The binder covers a patch of strand, helix and loop on the nucleoside diphosphate kinase regulator from Burkholderiales, where aromatic and aliphatic side chains lie among charged ones. It is an 81-residue minibinder that meets this surface with two helices and a loop.

Target: MNHITNSFRVLNELDHVRIDRLLSRKGQAGDTLNELLDDADIVPPRQVPGDVVTMYTRVIVLDLADGAQRTLTLCYPEDADASAGFVSVLSPIGTALLGRRAGEETQWTTPTGAVQRLRIVELLFQPEASGDYTR

Starting binder: SNVLQGLVNGVVIMLRHLYRSFGVSREEALKRAREMALNMIRAYLLASGKLGEVSEEEIEKMADEIAERVKEKLEEYFANQ

The two are predicted to dock like this:
Amino acid sequence: MNHITNSFRVLNELDHVRIDRLLSRKGQAGDTLNELLDDADIVPPRQVPGDVVTMYTRVIVLDLADGAQRTLTLCYPEDADASAGFVSVLSPIGTALLGRRAGEETQWTTPTGAVQRLRIVELLFQPEASGDYTR
Amino acid sequence: SNVLQGLVNGVVIMLRHLYRSFGVSREEALKRAREMALNMIRAYLLASGKLGEVSEEEIEKMADEIAERVKEKLEEYFANQ
């Protein structure tokens, strides 16, 4: 198992290109999402394992502090909607989820500075698993 | 209600993504509206601890209503392409 802070993420090629365009690149140290993009394993959409949280994957997460479960969908900023559980990939929790797999734990920092830990319990919908086979 | 509208919007967003990025045709996106609605309803009920408290008949009726609204929104989106 990868060390919690050093595990590689899996991204499909389309998501990598789109997120890269979304981010402004700097000539010095980048933010966490830029580093994620540089380190990720990039694969064709059809080769993404079915347990990877990709863009527009709907996922059940477990808050490890209080045992609460939440359903979230990872999305681009234009589709973010907290009431529907759509979280932007640019948010701390969205960045923490992108490219990780079911069964993994991750963490993020709340606006108040508290560190929250969560486990990815189950994927309810993954575009890569659903789109290519129903034409 | 706000819950119902959120489910409709979420289904629209997900089907639109499949259309734009994963080769799902306009016709196929419309055909999947009900299946996606069921998925979203069950996920909502699971997260709120209510999955065993709502009958299958009620879930099916919610899915029909959501799917109708989703198809309306998708057709509007497709007309503006």

Every structure here is predicted, and every binding outcome is inferred from those predictions rather than measured. Each variant is made from, and compared with, the best design so far, called the reference.

## L18E

Binder L18, in helix 1, rests against target F125 and P127. With L18E, is predicted binding tightened or loosened?

Loosened, by the look of it. Glutamate reaches the same residues, but its charge probably suits these nonpolar rings poorly.

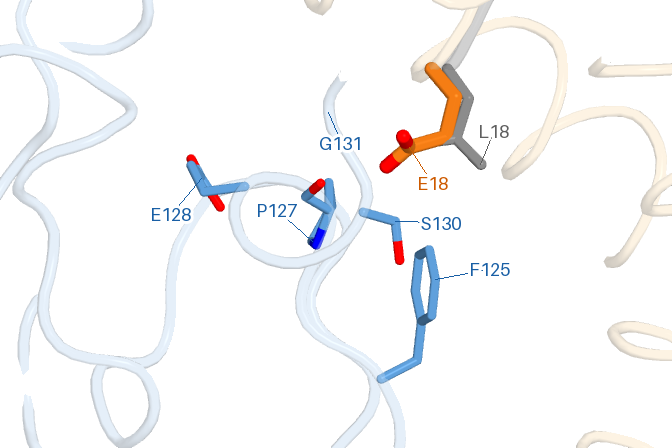
L18E near target F125 and P127, with the old side chain gray, the new one orange and target residues blue. Dashes in these pictures mark polar contacts in a single prediction; the text follows the consensus of the predictions, so the two can differ.

## I13N and N39W

Binder I13 nestles against target Y56, D79 and F86, while N39, in helix 2, hydrogen-bonds to the backbone of target L124. Is I13N with N39W harmful or helpful?

Very harmful, the prediction suggests. The binder can no longer be placed reliably, and neither substitution can be blamed alone.

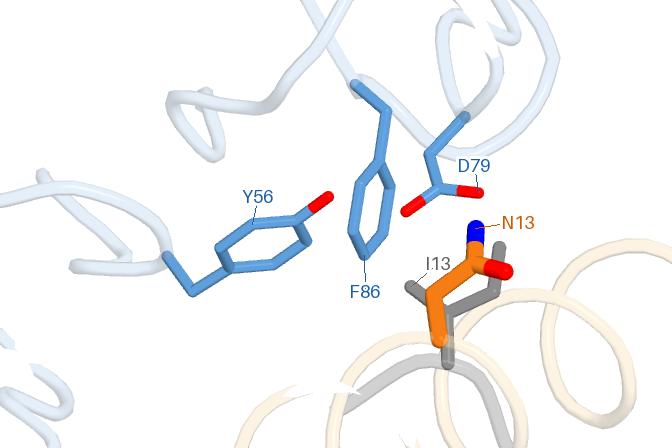
I13N beside target Y56, D79 and F86.

## R16G and R32F

In helix 1, binder R16 forms a salt bridge with target D79; in helix 2, R32 hydrogen-bonds to the backbone of target S130. Would the binder be expected to bind better or worse after R16G and R32F?

Much worse, as modelled. Neither new residue holds a lasting contact. Losing either polar link could matter, and glycine may also destabilize the helix.

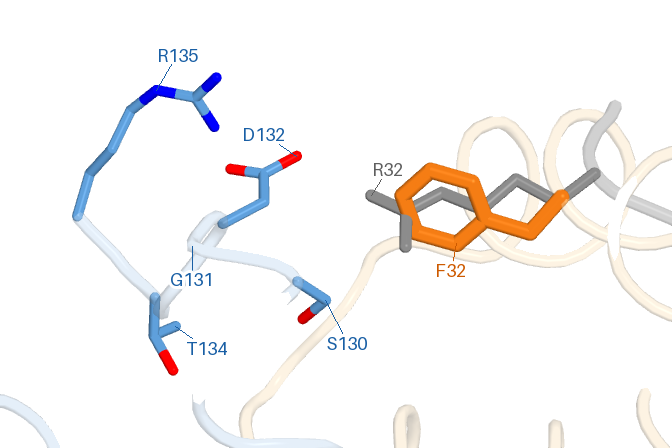
R32F near target S130, G131 and D132.

## A43L

Binder A43, in helix 2, grazes target R58, T71 and L124. After A43L, how well is this binder expected to bind?

Probably less well than before. Leucine settles against target L124, but may be too bulky for the gap.

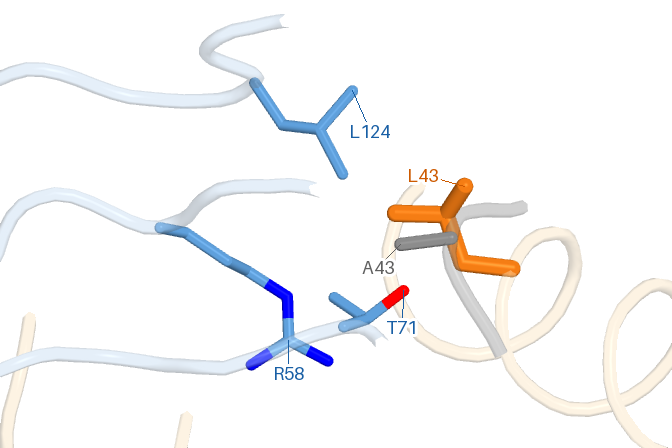
A43L with target R58, T71 and L124.

## R32Y

Binder R32 donates a hydrogen bond to the backbone of target S130. Does R32Y weaken or strengthen modelled binding?

Neither; predicted binding is steady. Tyrosine lies against target Y133 and hydrogen-bonds to the target backbone at Y133 and T134, perhaps an even trade. The starting design remains the reference.

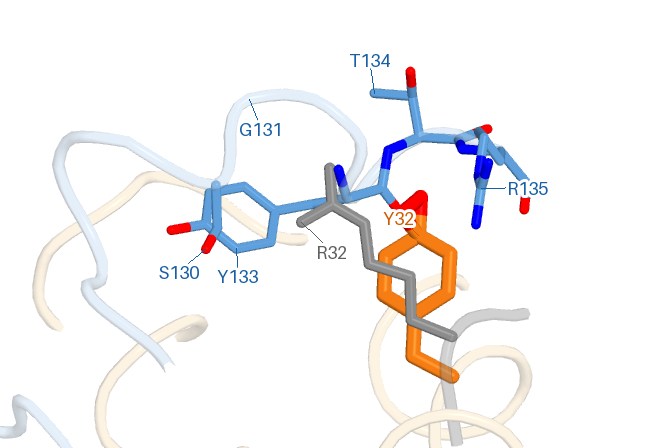
R32Y near target S130, Y133 and T134.

## F22R

Binder F22, in the loop after helix 1, leans on target P127 and E128. Is the F22R variant expected to bind the target less well than the reference?

No; better binding is predicted, and this becomes the reference. Arginine forms salt bridges with target D15 and E128 and hydrogen bonds to the target backbone at M55, D132 and Y133, a network that likely explains the gain. The binder also shifts, pairing its R32 with target D132 and drawing its H17 and L18 off target P127.

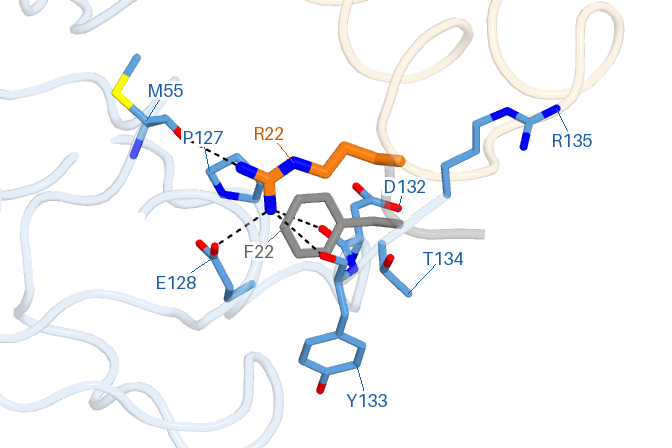
F22R among target M55, E128, D132 and Y133.

## R20Q and Y44F

Binder R20, in helix 1, now has no stable partner, and Y44, in helix 2, only brushes target T71. With R20Q and Y44F, is computed binding tightened or loosened?

Loosened, going by the prediction. Glutamine also finds no partner and phenylalanine still brushes target T71, so the contacts leave the loss unexplained.

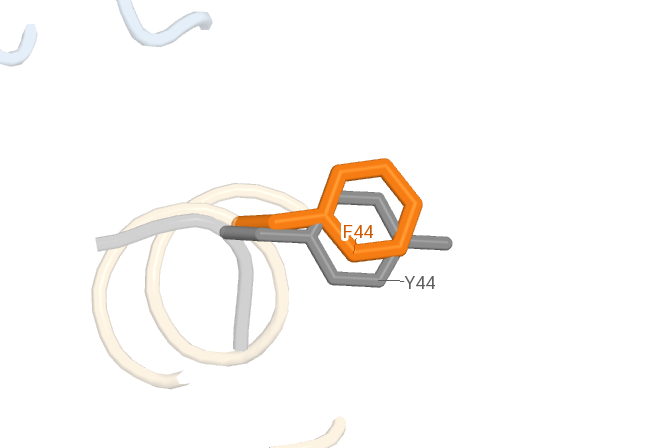
Y44F, with no target residue near enough to draw.

## S21N

Binder S21, at the end of helix 1, shares a backbone-to-backbone hydrogen bond with target R135. Is S21N harmful or helpful?

Very harmful to predicted binding, apparently. Asparagine bonds to target R18 instead, and binder N39 loses its bond to target L124. The larger side chain may prevent the close backbone approach.

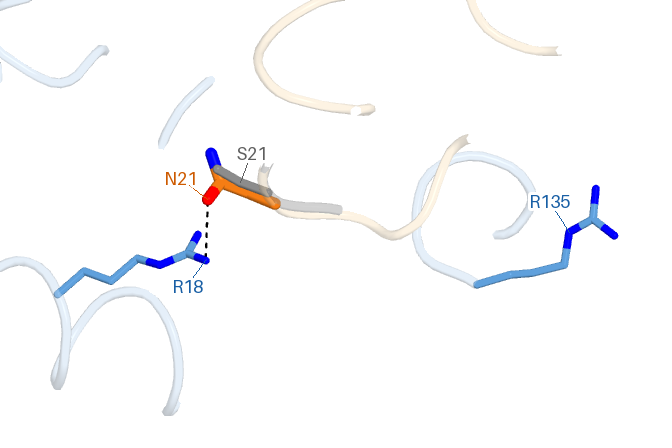
S21N with target R18 and R135.

## R22E

Binder R22 pairs with target D15 and E128 and bonds to nearby backbone. Would the binder be predicted to bind better or worse after R22E?

Far worse, as computed. Glutamate trades that network for a salt bridge with target R18, probably repelled by the acidic pocket.

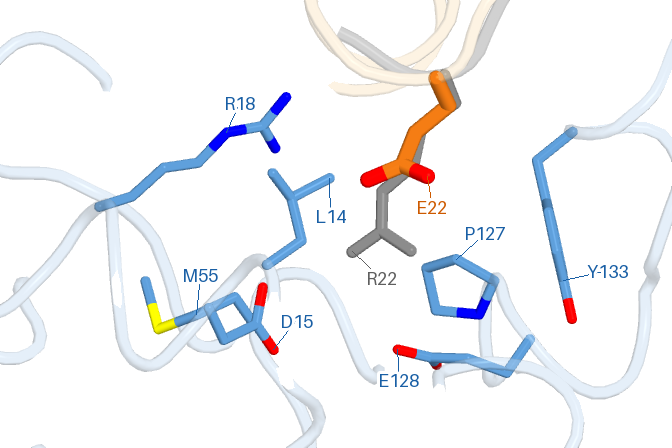
R22E near target D15, R18 and E128.

## R22K

Binder R22 engages both the target's acids and its backbone at M55, D132 and Y133. After R22K, how well is this binder expected to bind?

Far less well than before, the prediction says. Lysine merely skims target P127, and the binder shifts. Positive charge alone seems insufficient: arginine's flat guanidinium group can donate hydrogen bonds across a wider span.

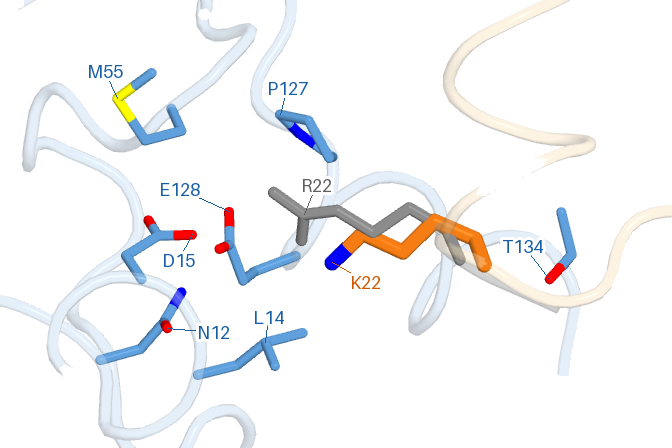
R22K near target D15, P127 and E128.

## L4E and A47V

Binder L4, in helix 1, makes no lasting target contact, while A47, in helix 2, sits against target R70. Do L4E and A47V together weaken or strengthen predicted binding?

They strengthen it in the model, and both are carried forward. Valine reaches target I60 and Q69 as well as R70, although binder A43 and L46 lose some packing. Binder E4 stays unengaged. Valine may fill the space better, but neither substitution is tested alone.

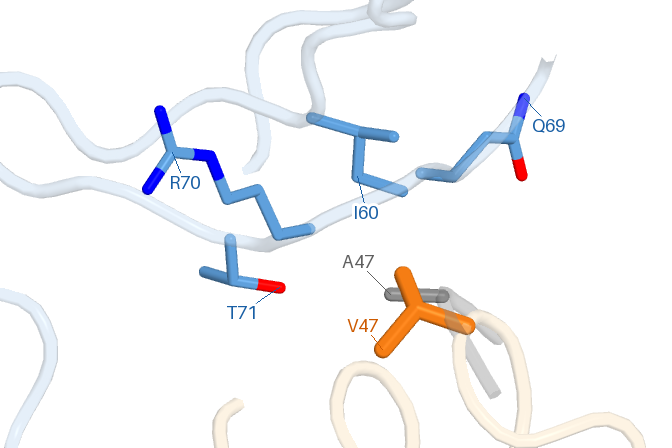
A47V beside target I60, Q69 and R70.

## R22E revisited

In the updated reference, binder R22 still bridges target D15 and E128. Would the R22E variant be expected to bind less well than this reference?

Yes, much weaker binding is predicted. Glutamate only grazes target P127, D132 and Y133, and binder I13 and M14 each lose some packing. Charge repulsion is again the likely cause.

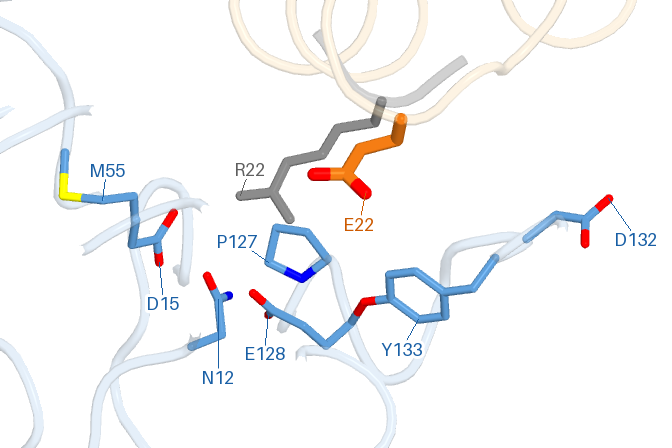
R22E among target D15, E128 and D132.

## H17N

Binder H17, in helix 1, lies against target Y56. With H17N, is modelled binding tightened or loosened?

Greatly loosened, by the look of it. Asparagine still meets target Y56, so the contacts offer little explanation. Histidine's ring may cover the tyrosine better than a small amide does.

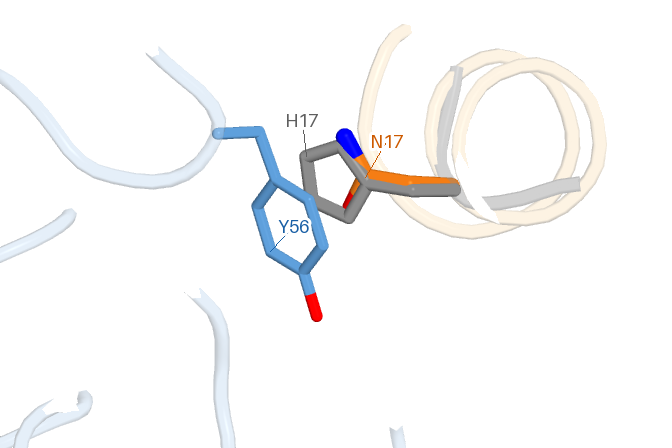
H17N beside target Y56.

## M40Q

Binder M40, in helix 2, rests on target R58. Is M40Q harmful or helpful?

Markedly harmful, as predicted here. Glutamine keeps that contact and adds a hydrogen bond, but binder M14 leaves target Y56, and binder L18 and R22 each lose a contact with target D132. Those indirect losses may account for the drop.

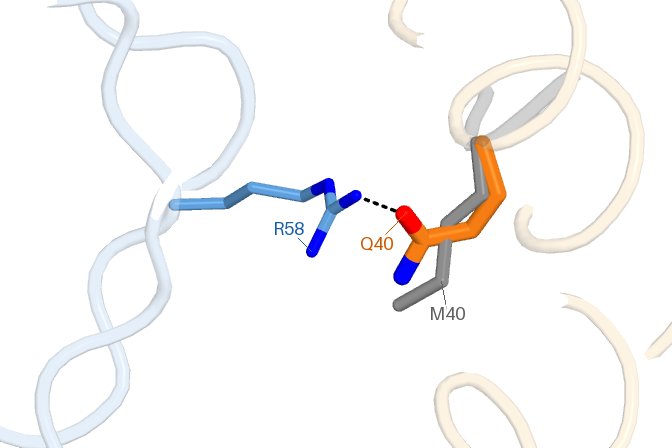
M40Q beside target R58.

## L46K

Binder L46, in helix 2, scarcely reaches target I60. Would the binder be expected to bind better or worse after L46K?

Better, according to the prediction, and this variant becomes the reference. Lysine lies along target I60 and forms a salt bridge with target E122. Its hydrocarbon stem and charged tip appear to suit this mixed patch.

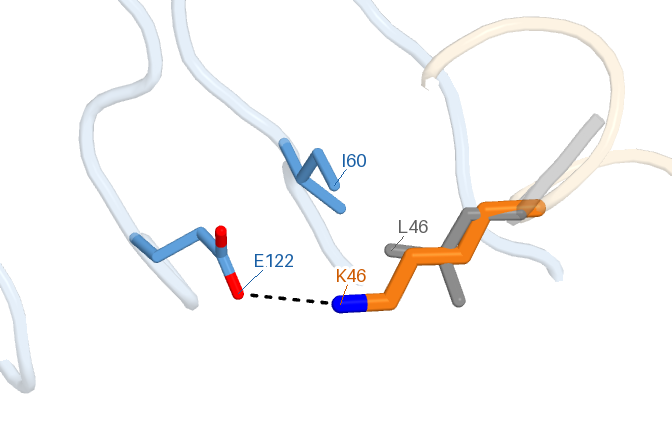
L46K with target I60 and E122.

## S21G

Binder S21 retains its backbone hydrogen bond with target R135. After S21G, how well is this binder expected to bind?

Probably far less well than before. That bond disappears, and binder R22 loses its hold on target M55, P127 and E128. Glycine's flexibility may unsettle the helix end that positions the arginine.

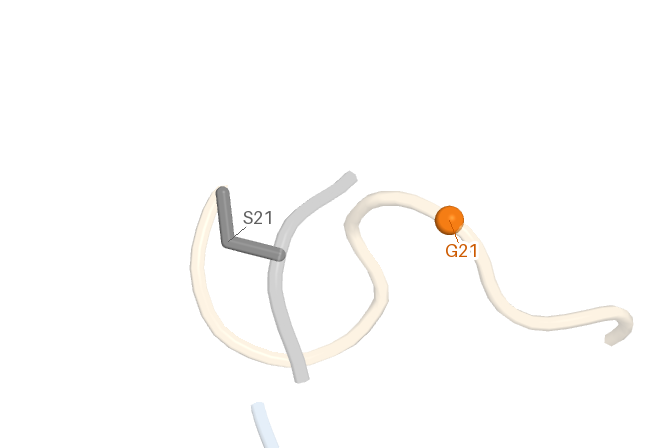
S21G, with the old binder overlaid on the new pose and no target residue near enough to draw.

## G6N

Binder G6, in helix 1, lightly touches target S83 and A84. Does G6N weaken or strengthen predicted binding?

Neither; computed binding holds steady, and the reference is unchanged. Asparagine rests against target S83, a contact that may be too peripheral to matter.

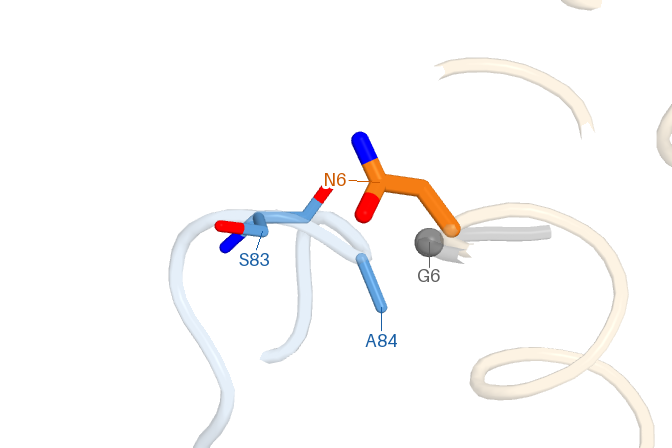
G6N near target S83 and A84.

## M40Q revisited

Binder M40 still lies against target R58, now in a reference carrying L46K. Is the M40Q variant expected to bind less well than this reference?

No, comparable binding is predicted, and the reference keeps methionine. Glutamine stays against target R58 without the earlier losses elsewhere. Its effect may depend on the rest of the binder or on variation between predictions; the contacts do not settle which.

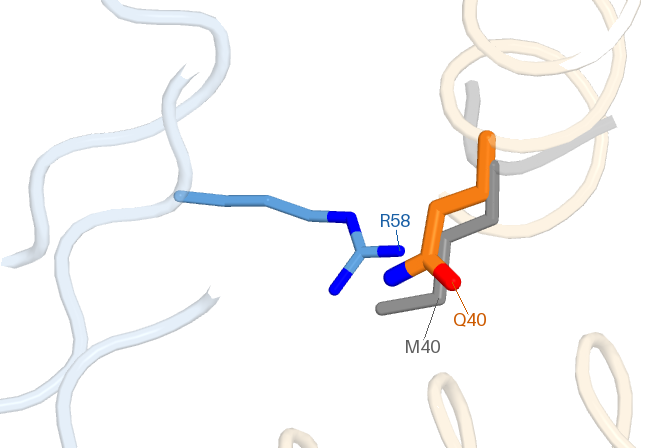
M40Q with target R58.

## What does this target want from a binder?

The best design overall carries L4E, F22R, L46K and A47V, and is predicted to bind far better than the start, with a confidently modelled interface.

Final binder: SNVEQGLVNGVVIMLRHLYRSRGVSREEALKRAREMALNMIRAYLKVSGKLGEVSEEEIEKMADEIAERVKEKLEEYFANQ

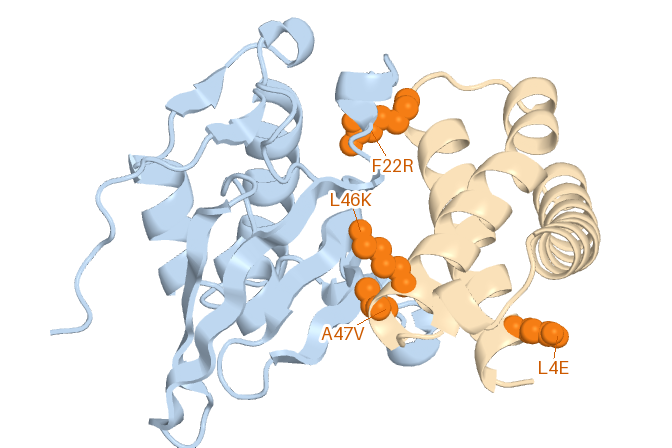
The final complex, with the target pale blue, the binder pale orange and side chains that differ from the start as orange spheres.

The predictions favor arginine at binder position 22, where it reaches target E128 and the surrounding backbone; lysine and glutamate both fare far worse. Next door, they favor serine at 21 over either asparagine or glycine.

Along helix 1, the favored design sets nonpolar I13, M14 and L18 and the ring of H17 over target Y56, F86 and F125. Glutamate at binder position 18 and asparagine at 17 are disfavored. Binder R16 and R32 pair with target D79 and D132, and replacing both is predicted to be costly in the starting design, though tyrosine at 32 alone is tolerated there.

Along helix 2, the predictions favor lysine at 46, facing target I60 and E122, and valine at 47, tested only alongside L4E. They prefer alanine to bulkier leucine at 43, and methionine is the safer choice at 40. An added contact is not enough in itself: the favored side chains match the local chemistry while leaving the main anchors in place.